How does a small protein grip a helical surface crowded with carboxylates? Burying acidic groups costs them their water, so a binder must offer suitable partners while covering the few hydrophobic side chains between them. Here that surface belongs to the GAK system XXXCH domain-containing protein from Desulfonatronovibrio, and the binder is a nanobody. All structures and outcomes come from computer prediction, not from experiment.

Target sequence: MDFKTLKSELEKVYANISQQIDNNSMPEVQSLQEFTRLSRMMPMLAEDEWIGEAEDFAHLATQLLQAAKKNDFKTVVQLADSLDDAQRFCHKTFR

Starting nanobody: QVQLQESGGGLVQAGGSLRLSCAASGNTSIIYVMGWYRQAPGKEREFVAAINRRGSTEYADSVKGRFTISRDNAKNTVYLQMNSLKPEDTAVYYCASGSRRYWGQGTQVTVSS

Computed backbone of the complex, before any changes:
């Protein structure tokens, strides 16, 4: 999978997850598993100047999945906020 | 729950400098970005500067080159060094953590001509 395809798929999966959280619904674990899988691929395709941000994003995605498995919606909402912020700083991840 | 406390606001002459501080407390382990927004009378709140946990920064065009955001991870505190202040910088400055959820109470910065 090339970077452009990975970025597109990651954006689609995250948009669905974010919409569910904005509607006060817990995202499906299967969607979060896919999001985490795609997020972990980004550091492998990252350039040196943003590989650290890609790793941070993947770590946040893992925390989101873990919080959802614990049915901890408050933490899920907070982590979505952090992922939105990380997305803004990591333009190459979502551009 | 995250709590944000701003300090360092005040009255300063145009061309002067001021340093704002924002201390974060509570569940800070999930915070990735901290930053500053400002709201002048009769205007909407606008972005000023942000810094992520790795030290990467972003600035609004209107403050670039004059303001510097920095972070002390050991203290969970961010700073905004504001140099070459202009009357247009007069506003309430809010510390923010996360784009959606956490704001401080604000600190007034007034720049007189």
């Amino acid at each position: 999978m090339d970077f452009k395809t990975l970025k597109s798929e990651l954006e689609k999966v995250y948009a669905n997850i974010s919409q569910q959280i904005d509607n006060n619904s817990m995202p499906e674990v299967q969607s979060l598993q896919e999001f985490t899988r795609l997020s972990r691929m980004m550091p492998m395709l990252a350039e040196d100047e943003w590989i650290g941000e890609a790793e941070d994003f993947a770590h946040l995605a893992t925390q989101l999945l873990q919080a959802a498995k614990k049915n901890d919606f408050k933490t899920v909402v907070q982590l979505a906020d952090s992922l939105d912020d990380a997305q803004r700083f990591c333009h190459k991840t979502f551009r | 729950q995250v709590q944000l406390q701003e300090s360092g606001g005040g009255l300063v002459q145009a061309g002067g400098s001021l340093r704002l501080s924002c201390a974060a407390s509570g569940n800070t382990s999930i915070i990735y970005v901290m930053g500053w927004y400002r709201q002048a009378p009769g205007k909407e709140r606008e972005f000023v500067a942000a810094i992520n946990r790795r030290g990467s920064t972003e600035y609004a065009d209107s403050v670039k080159g004059r303001f510097t955001i920095s972070r002390d991870n050991a203290k969970n505190t961010v700073y905004l060094q504001m140099n070459s202040l202009k009357p247009e910088d007069t506003a309430v400055y809010y510390c923010a953590s996360g784009s959606r959820r956490y704001w401080g109470q604000g600190t007034q910065v007034t720049v007189s001509s």

Numbering is sequential along each chain, not by an antibody scheme. Every change is to the nanobody, and each mutant is made from and compared with the incumbent, the best design so far.

Q: What comes of isoleucine in place of both Ser99 and Arg101, in CDR3?

A: Predicted affinity decreases. Ser99 has a backbone hydrogen bond to target Asp85, and Arg101 grazes target Val77 and Asp81. The mutant cannot be placed reliably, so its contacts are unknown, and neither change can be blamed alone.

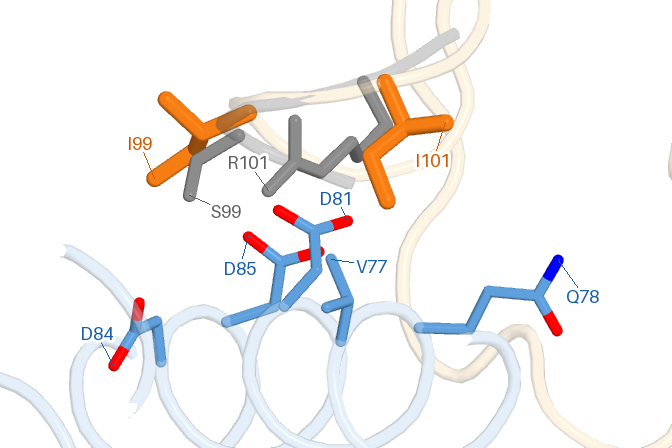
Isoleucines at 99 and 101 with target Asp81 and Asp85, showing old side chains in gray, new ones in orange and target residues in blue. These views use one predicted model apiece and draw its polar contacts as dashes; only those that persist from model to model count as bonds in the text.

Q: How does tryptophan in place of Tyr32, in CDR1, fare?

A: It is expected to reduce affinity greatly. Tyrosine hydrogen-bonds to target Asp56 and lies against Asp56, Leu60 and Ala86. With tryptophan, no dependable binding geometry emerges; perhaps the larger ring, which lacks the hydroxyl, fits poorly.

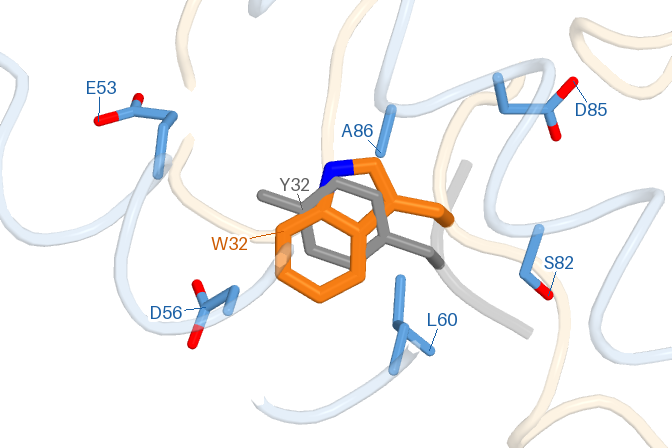
Tryptophan in place of Tyr32, with target Asp56, Leu60 and Ala86.

Q: What about asparagine in place of Ser99?

A: Predicted affinity is about unchanged. The backbone bond to target Asp85 survives, and asparagine adds contact with Asp84. Binder Asn52 gains a hydrogen bond to target Glu53, but binder Tyr102 leaves target Gln78, so the shifts may cancel.

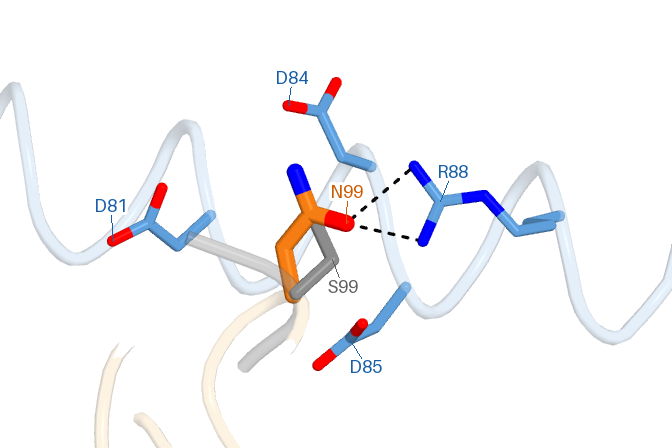
Asparagine in place of Ser99, with target Asp84 and Asp85.

Q: What happens with tyrosine in place of Ala50, in CDR2?

A: The mutant is about level by the score. Both residues merely brush target Phe89, so the added ring finds little to do.

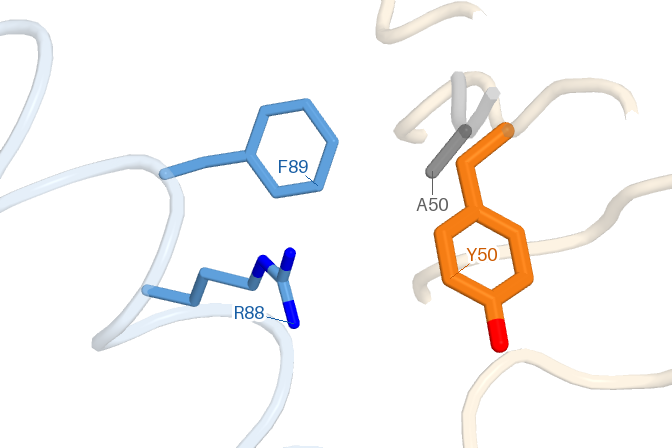
Tyrosine in place of Ala50, with target Arg88 and Phe89.

Q: What does asparagine in place of Gly35, in CDR1, do?

A: Predicted affinity increases, making this the incumbent. Glycine has no lasting contact, whereas asparagine hydrogen-bonds to target Asp85 and Arg88. An amide can both donate and accept, which suits this oppositely charged pair and apparently outweighs losing the backbone bond from binder Ser99.

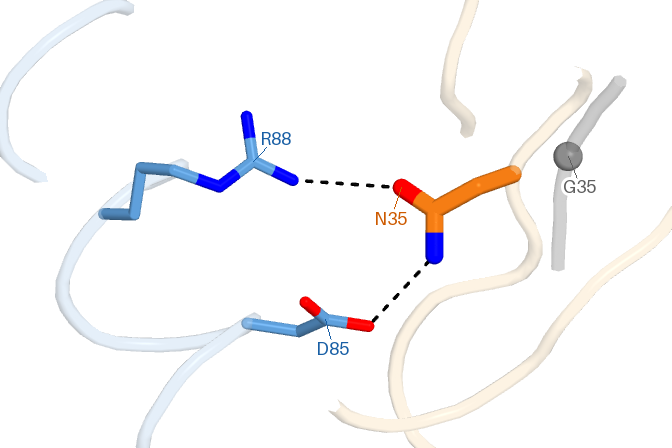
Asparagine in place of Gly35, with target Asp85 and Arg88.

Q: How about valine in place of Ile30, in CDR1?

A: The mutant is predicted to bind more tightly, and valine stays. Both residues rest on target Gln78 and Leu79, with a backbone bond to Ser82. These matching contacts leave the gain unexplained.

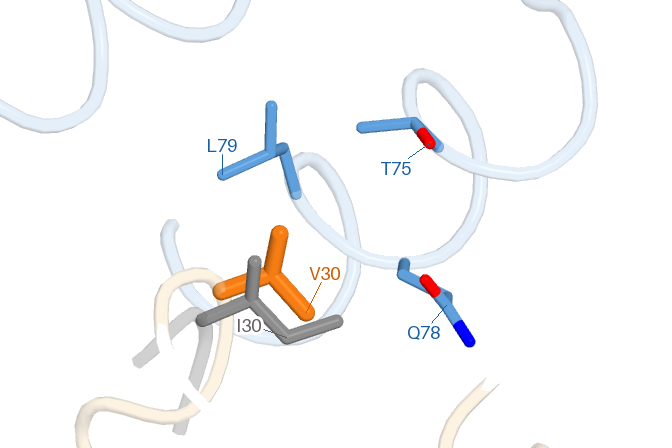
Valine in place of Ile30, with target Gln78 and Leu79.

Q: What follows from arginine in place of Ser56, in CDR2, and lysine in place of Tyr102, in CDR3?

A: The pair brings a predicted gain, and both carry forward. Serine hydrogen-bonds to target Glu53 and touches Phe89. Arginine keeps the Phe89 contact and reaches further, forming salt bridges with target Glu49 and Glu53, bonding to the Glu49 backbone and lying on Trp50. Lysine gives up tyrosine's contact with target Gln78, while binder Arg100 gains bonds to target Ser18 and Asp22. Charge pairing plausibly helps, but neither change is tested alone.

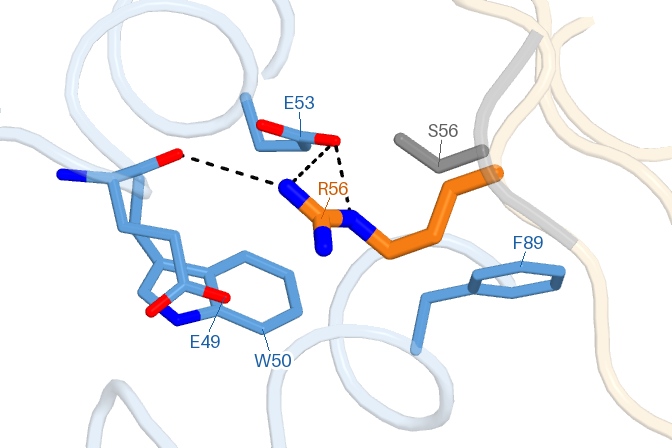
Arginine in place of Ser56, with target Glu49, Trp50, Glu53 and Phe89.

Q: And arginine in place of Asn52, in CDR2?

A: Predicted affinity decreases sharply. Arginine still touches target Phe89 and trades a hydrogen bond to Glu53 for a salt bridge with Asp85. However, binder Tyr32, Asn35 and Arg56 lose bonds to target Asp56, Asp85 and Glu49, respectively. The new charge seems to disrupt more than it adds.

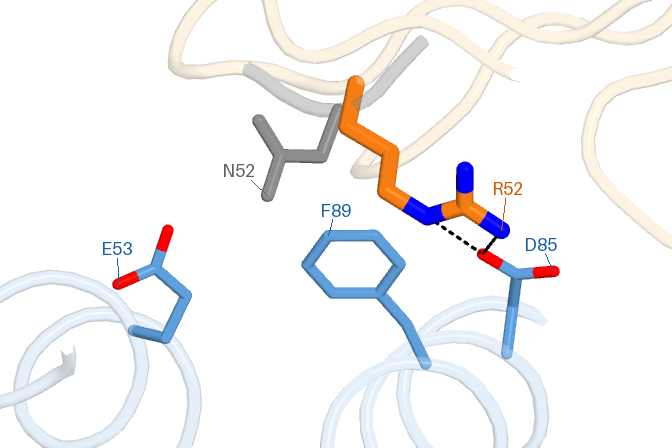
Arginine in place of Asn52, with target Glu53, Asp85 and Phe89.

Q: What of valine in place of Ala50 with tryptophan in place of Arg53, both in CDR2?

A: This mutant is far inferior by the score. Valine, like alanine here, contacts target Phe89. Where arginine only grazes target His59, tryptophan covers Asp56, His59 and Leu60, but binder Arg54 and Arg100 lose contact with target Glu53 and Val77, respectively. Removing a positive charge near acids may contribute, though the two changes cannot be separated.

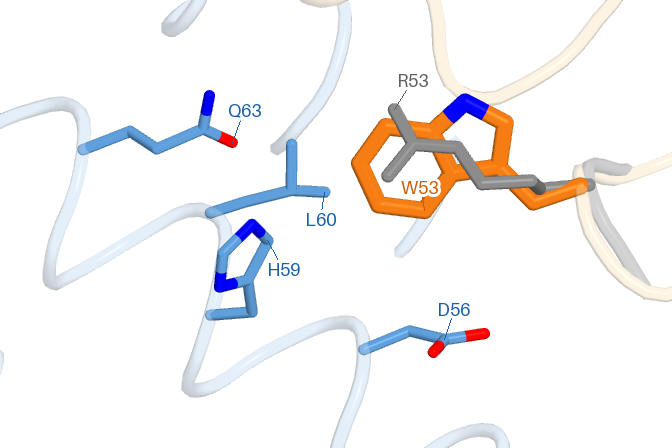
Tryptophan in place of Arg53, with target Asp56, His59 and Leu60.

Q: How does glutamate in place of Ala50 perform?

A: It brings a large predicted loss. Glutamate keeps the contact with target Phe89 and adds a salt bridge to Arg88, but binder Asn35 loses target Asp85, and binder Arg100 loses target Ser18 and Val77. Since tyrosine is tolerated in an earlier background, charge may matter more than bulk.

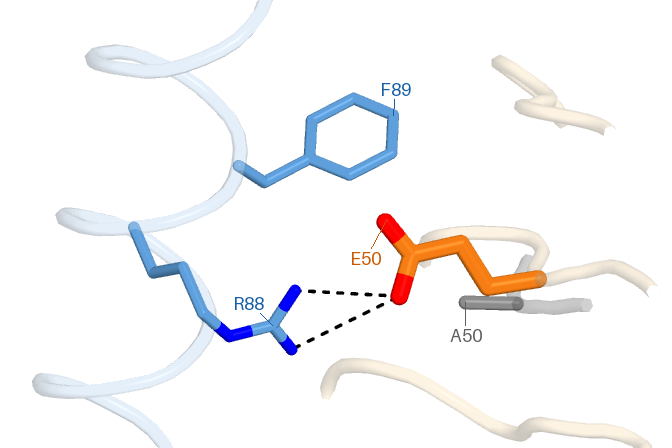
Glutamate in place of Ala50, with target Arg88 and Phe89.

Q: What is the effect of phenylalanine in place of Tyr32?

A: The mutant is predicted to bind much more weakly. The ring still meets target Asp56, Leu60 and Ala86, but the hydrogen bond to Asp56 disappears. Only the hydroxyl differs, which suggests that covering this carboxylate without bonding to it is costly.

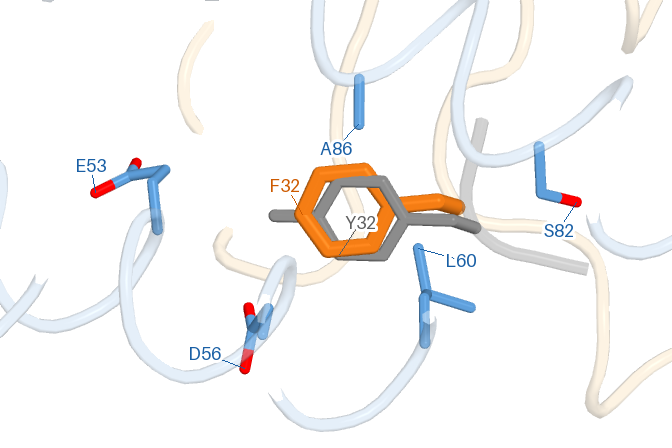
Phenylalanine in place of Tyr32, with target Asp56, Leu60 and Ala86.

Q: What about glutamine in place of Tyr32 with leucine in place of Val33, in CDR1?

A: Together they are expected to reduce affinity steeply. Glutamine touches target Leu60 and Ser82 but misses Asp56 and Ala86, while leucine keeps valine's contacts with target Asp85 and Phe89. Binder Asn35 also loses its bond to target Asp85. This fits a need for tyrosine, although leucine may share the blame.

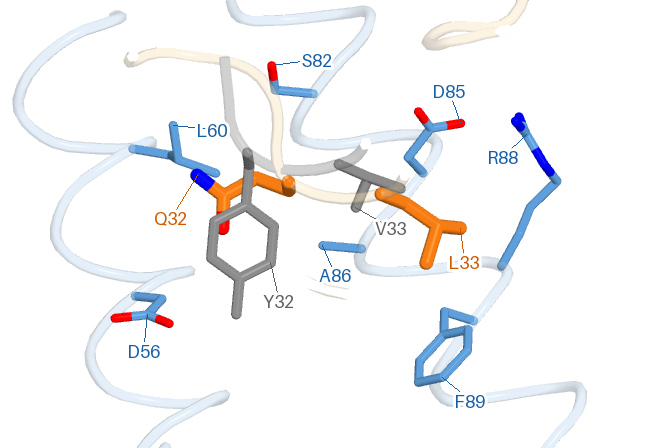
Glutamine at 32 and leucine at 33, with target Asp56, Leu60, Asp85 and Phe89.

Q: What happens with aspartate in place of Glu58, in CDR2?

A: Predicted affinity holds roughly steady, and glutamate remains. Either acid pairs with target Arg88 and touches Phe89, so length appears to matter little.

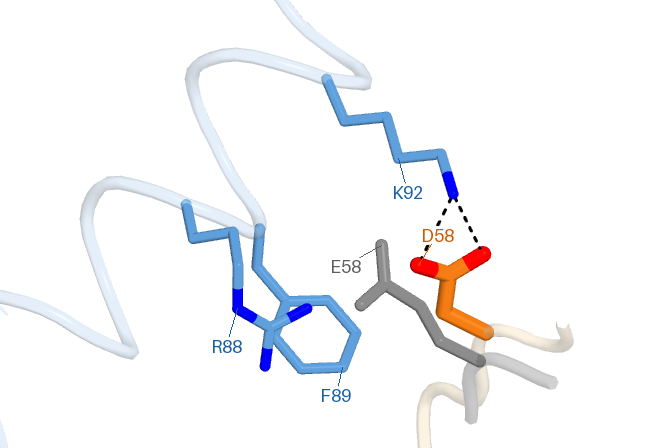
Aspartate in place of Glu58, with target Arg88 and Phe89.

Q: And tyrosine in place of Ser99?

A: There is no clear predicted gain or loss. Serine now only skims target Asp81, and tyrosine does the same, suggesting that this side chain contributes little.

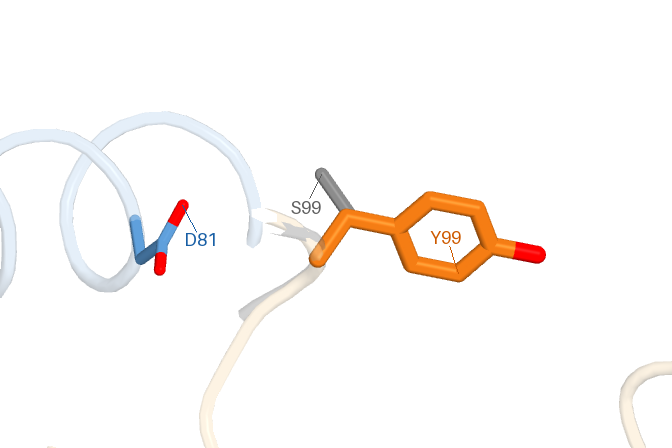
Tyrosine in place of Ser99, with target Asp81.

Q: What does isoleucine in place of Val33 do?

A: The mutant is predicted to bind more weakly. Both residues sit against target Asp85 and Phe89. Space may be too tight for an extra carbon, though the contacts do not show it.

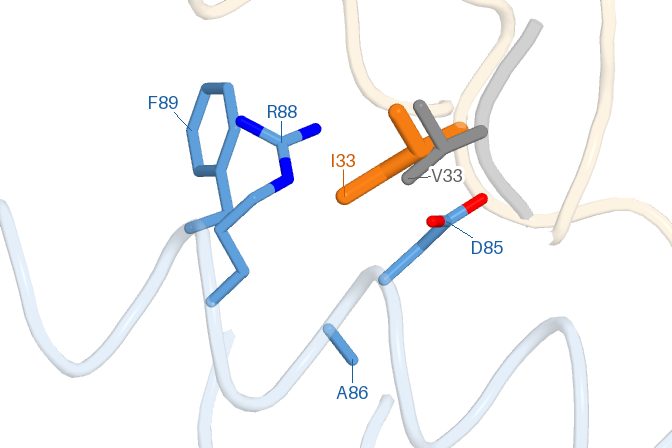
Isoleucine in place of Val33, with target Asp85 and Phe89.

Q: How does valine in place of Arg100, in CDR3, fare?

A: Predicted affinity decreases. Arginine forms salt bridges with target Asp22, Asp81 and Asp84, hydrogen-bonds to Ser18 and lies along Val77. Valine keeps no stable contact, presumably lacking both the reach and the charge for this acidic cluster.

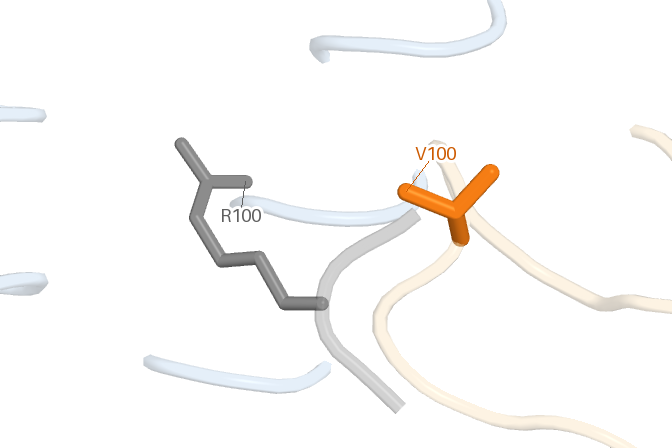
Valine in place of Arg100, with the old binder laid onto the new pose.

Q: What comes of leucine in place of both Val30 and Arg101?

A: The score is much the same, so the incumbent stands. Leu30 keeps valine's contacts and adds target Thr75. Leu101 makes a backbone bond to target Asp81, which arginine only brushes. Opposing effects could be hidden within the pair.

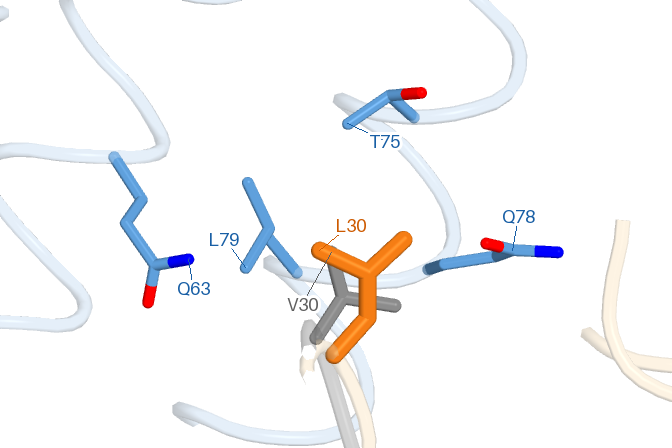
Leucine in place of Val30, with target Thr75, Gln78 and Leu79.

Q: What about isoleucine in place of Val30?

A: This reversal is inferior by the score, matching the earlier comparison. Contacts with target Gln78, Leu79 and Ser82 are unchanged and again do not explain the preference.

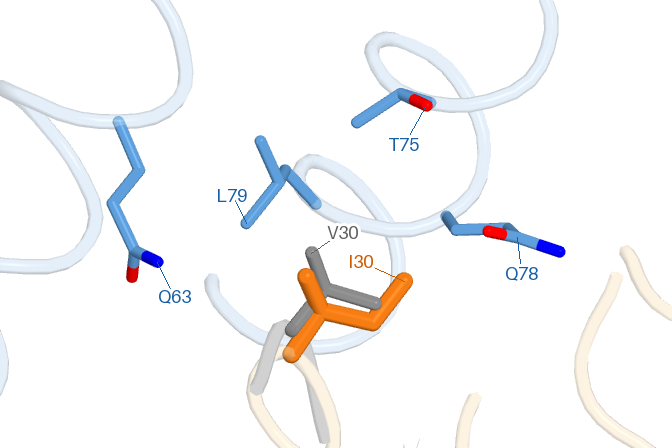
Isoleucine in place of Val30, with target Gln78 and Leu79.

Q: What happens with serine in place of Arg101?

A: It is expected to enhance affinity and becomes the incumbent. Arginine scarcely reaches target Gln78 and Asp81, whereas serine bonds to Asp81 through both backbone and hydroxyl. Binder Tyr32 and Ser97 gain backbone bonds to target Ser82 and Gln78, respectively, though binder Gly98 loses one to target Asp85. A short donor may let the loop settle better.

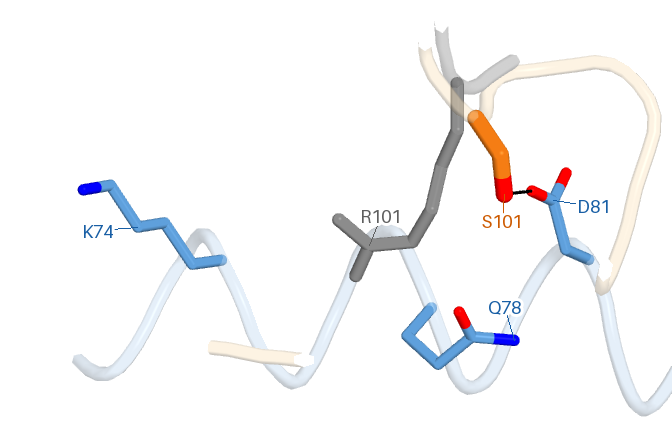
Serine in place of Arg101, with target Gln78 and Asp81.

The best design overall carries Val30, Asn35, Arg56, Ser101 and Lys102. It is predicted to bind far more tightly than the starting nanobody, with a confidently modelled interface.

Final nanobody: QVQLQESGGGLVQAGGSLRLSCAASGNTSVIYVMNWYRQAPGKEREFVAAINRRGRTEYADSVKGRFTISRDNAKNTVYLQMNSLKPEDTAVYYCASGSRSKWGQGTQVTVSS

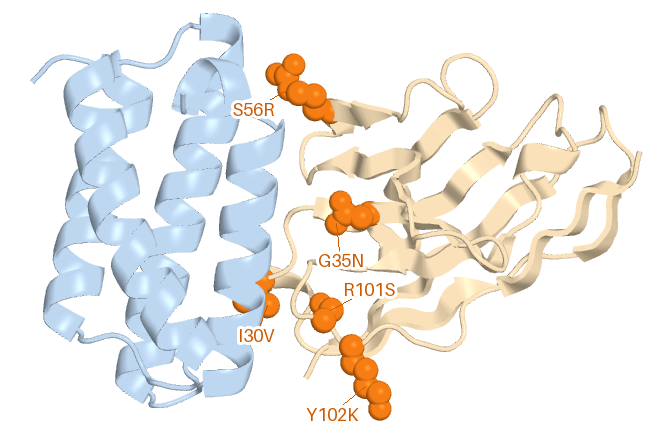
The final complex, with the target pale blue, the binder pale orange and side chains that differ from the start as orange spheres.

For this target, the predictions favor well-placed partners for its carboxylates. Binder Tyr32 supplies a ring against target Leu60 and Ala86 and a hydroxyl for Asp56. Arginines at binder positions 54, 56 and 100 pair with target Asp56, the Glu49 and Glu53 patch, and the cluster around Asp81, respectively. Neutral polar groups serve at closer range: binder Asn35 spans target Asp85 and Arg88, and binder Ser101 meets target Asp81. Compact valines suit binder positions 30 and 33, against target Leu79 and Phe89, while either acid at 58 can meet target Arg88.

The predictions disfavor replacing binder Tyr32, lengthening Val33 or trading Arg100 for a short hydrophobic residue. They also disfavor arginine at 52 and glutamate at 50, where a new salt bridge comes at the expense of established hydrogen bonds.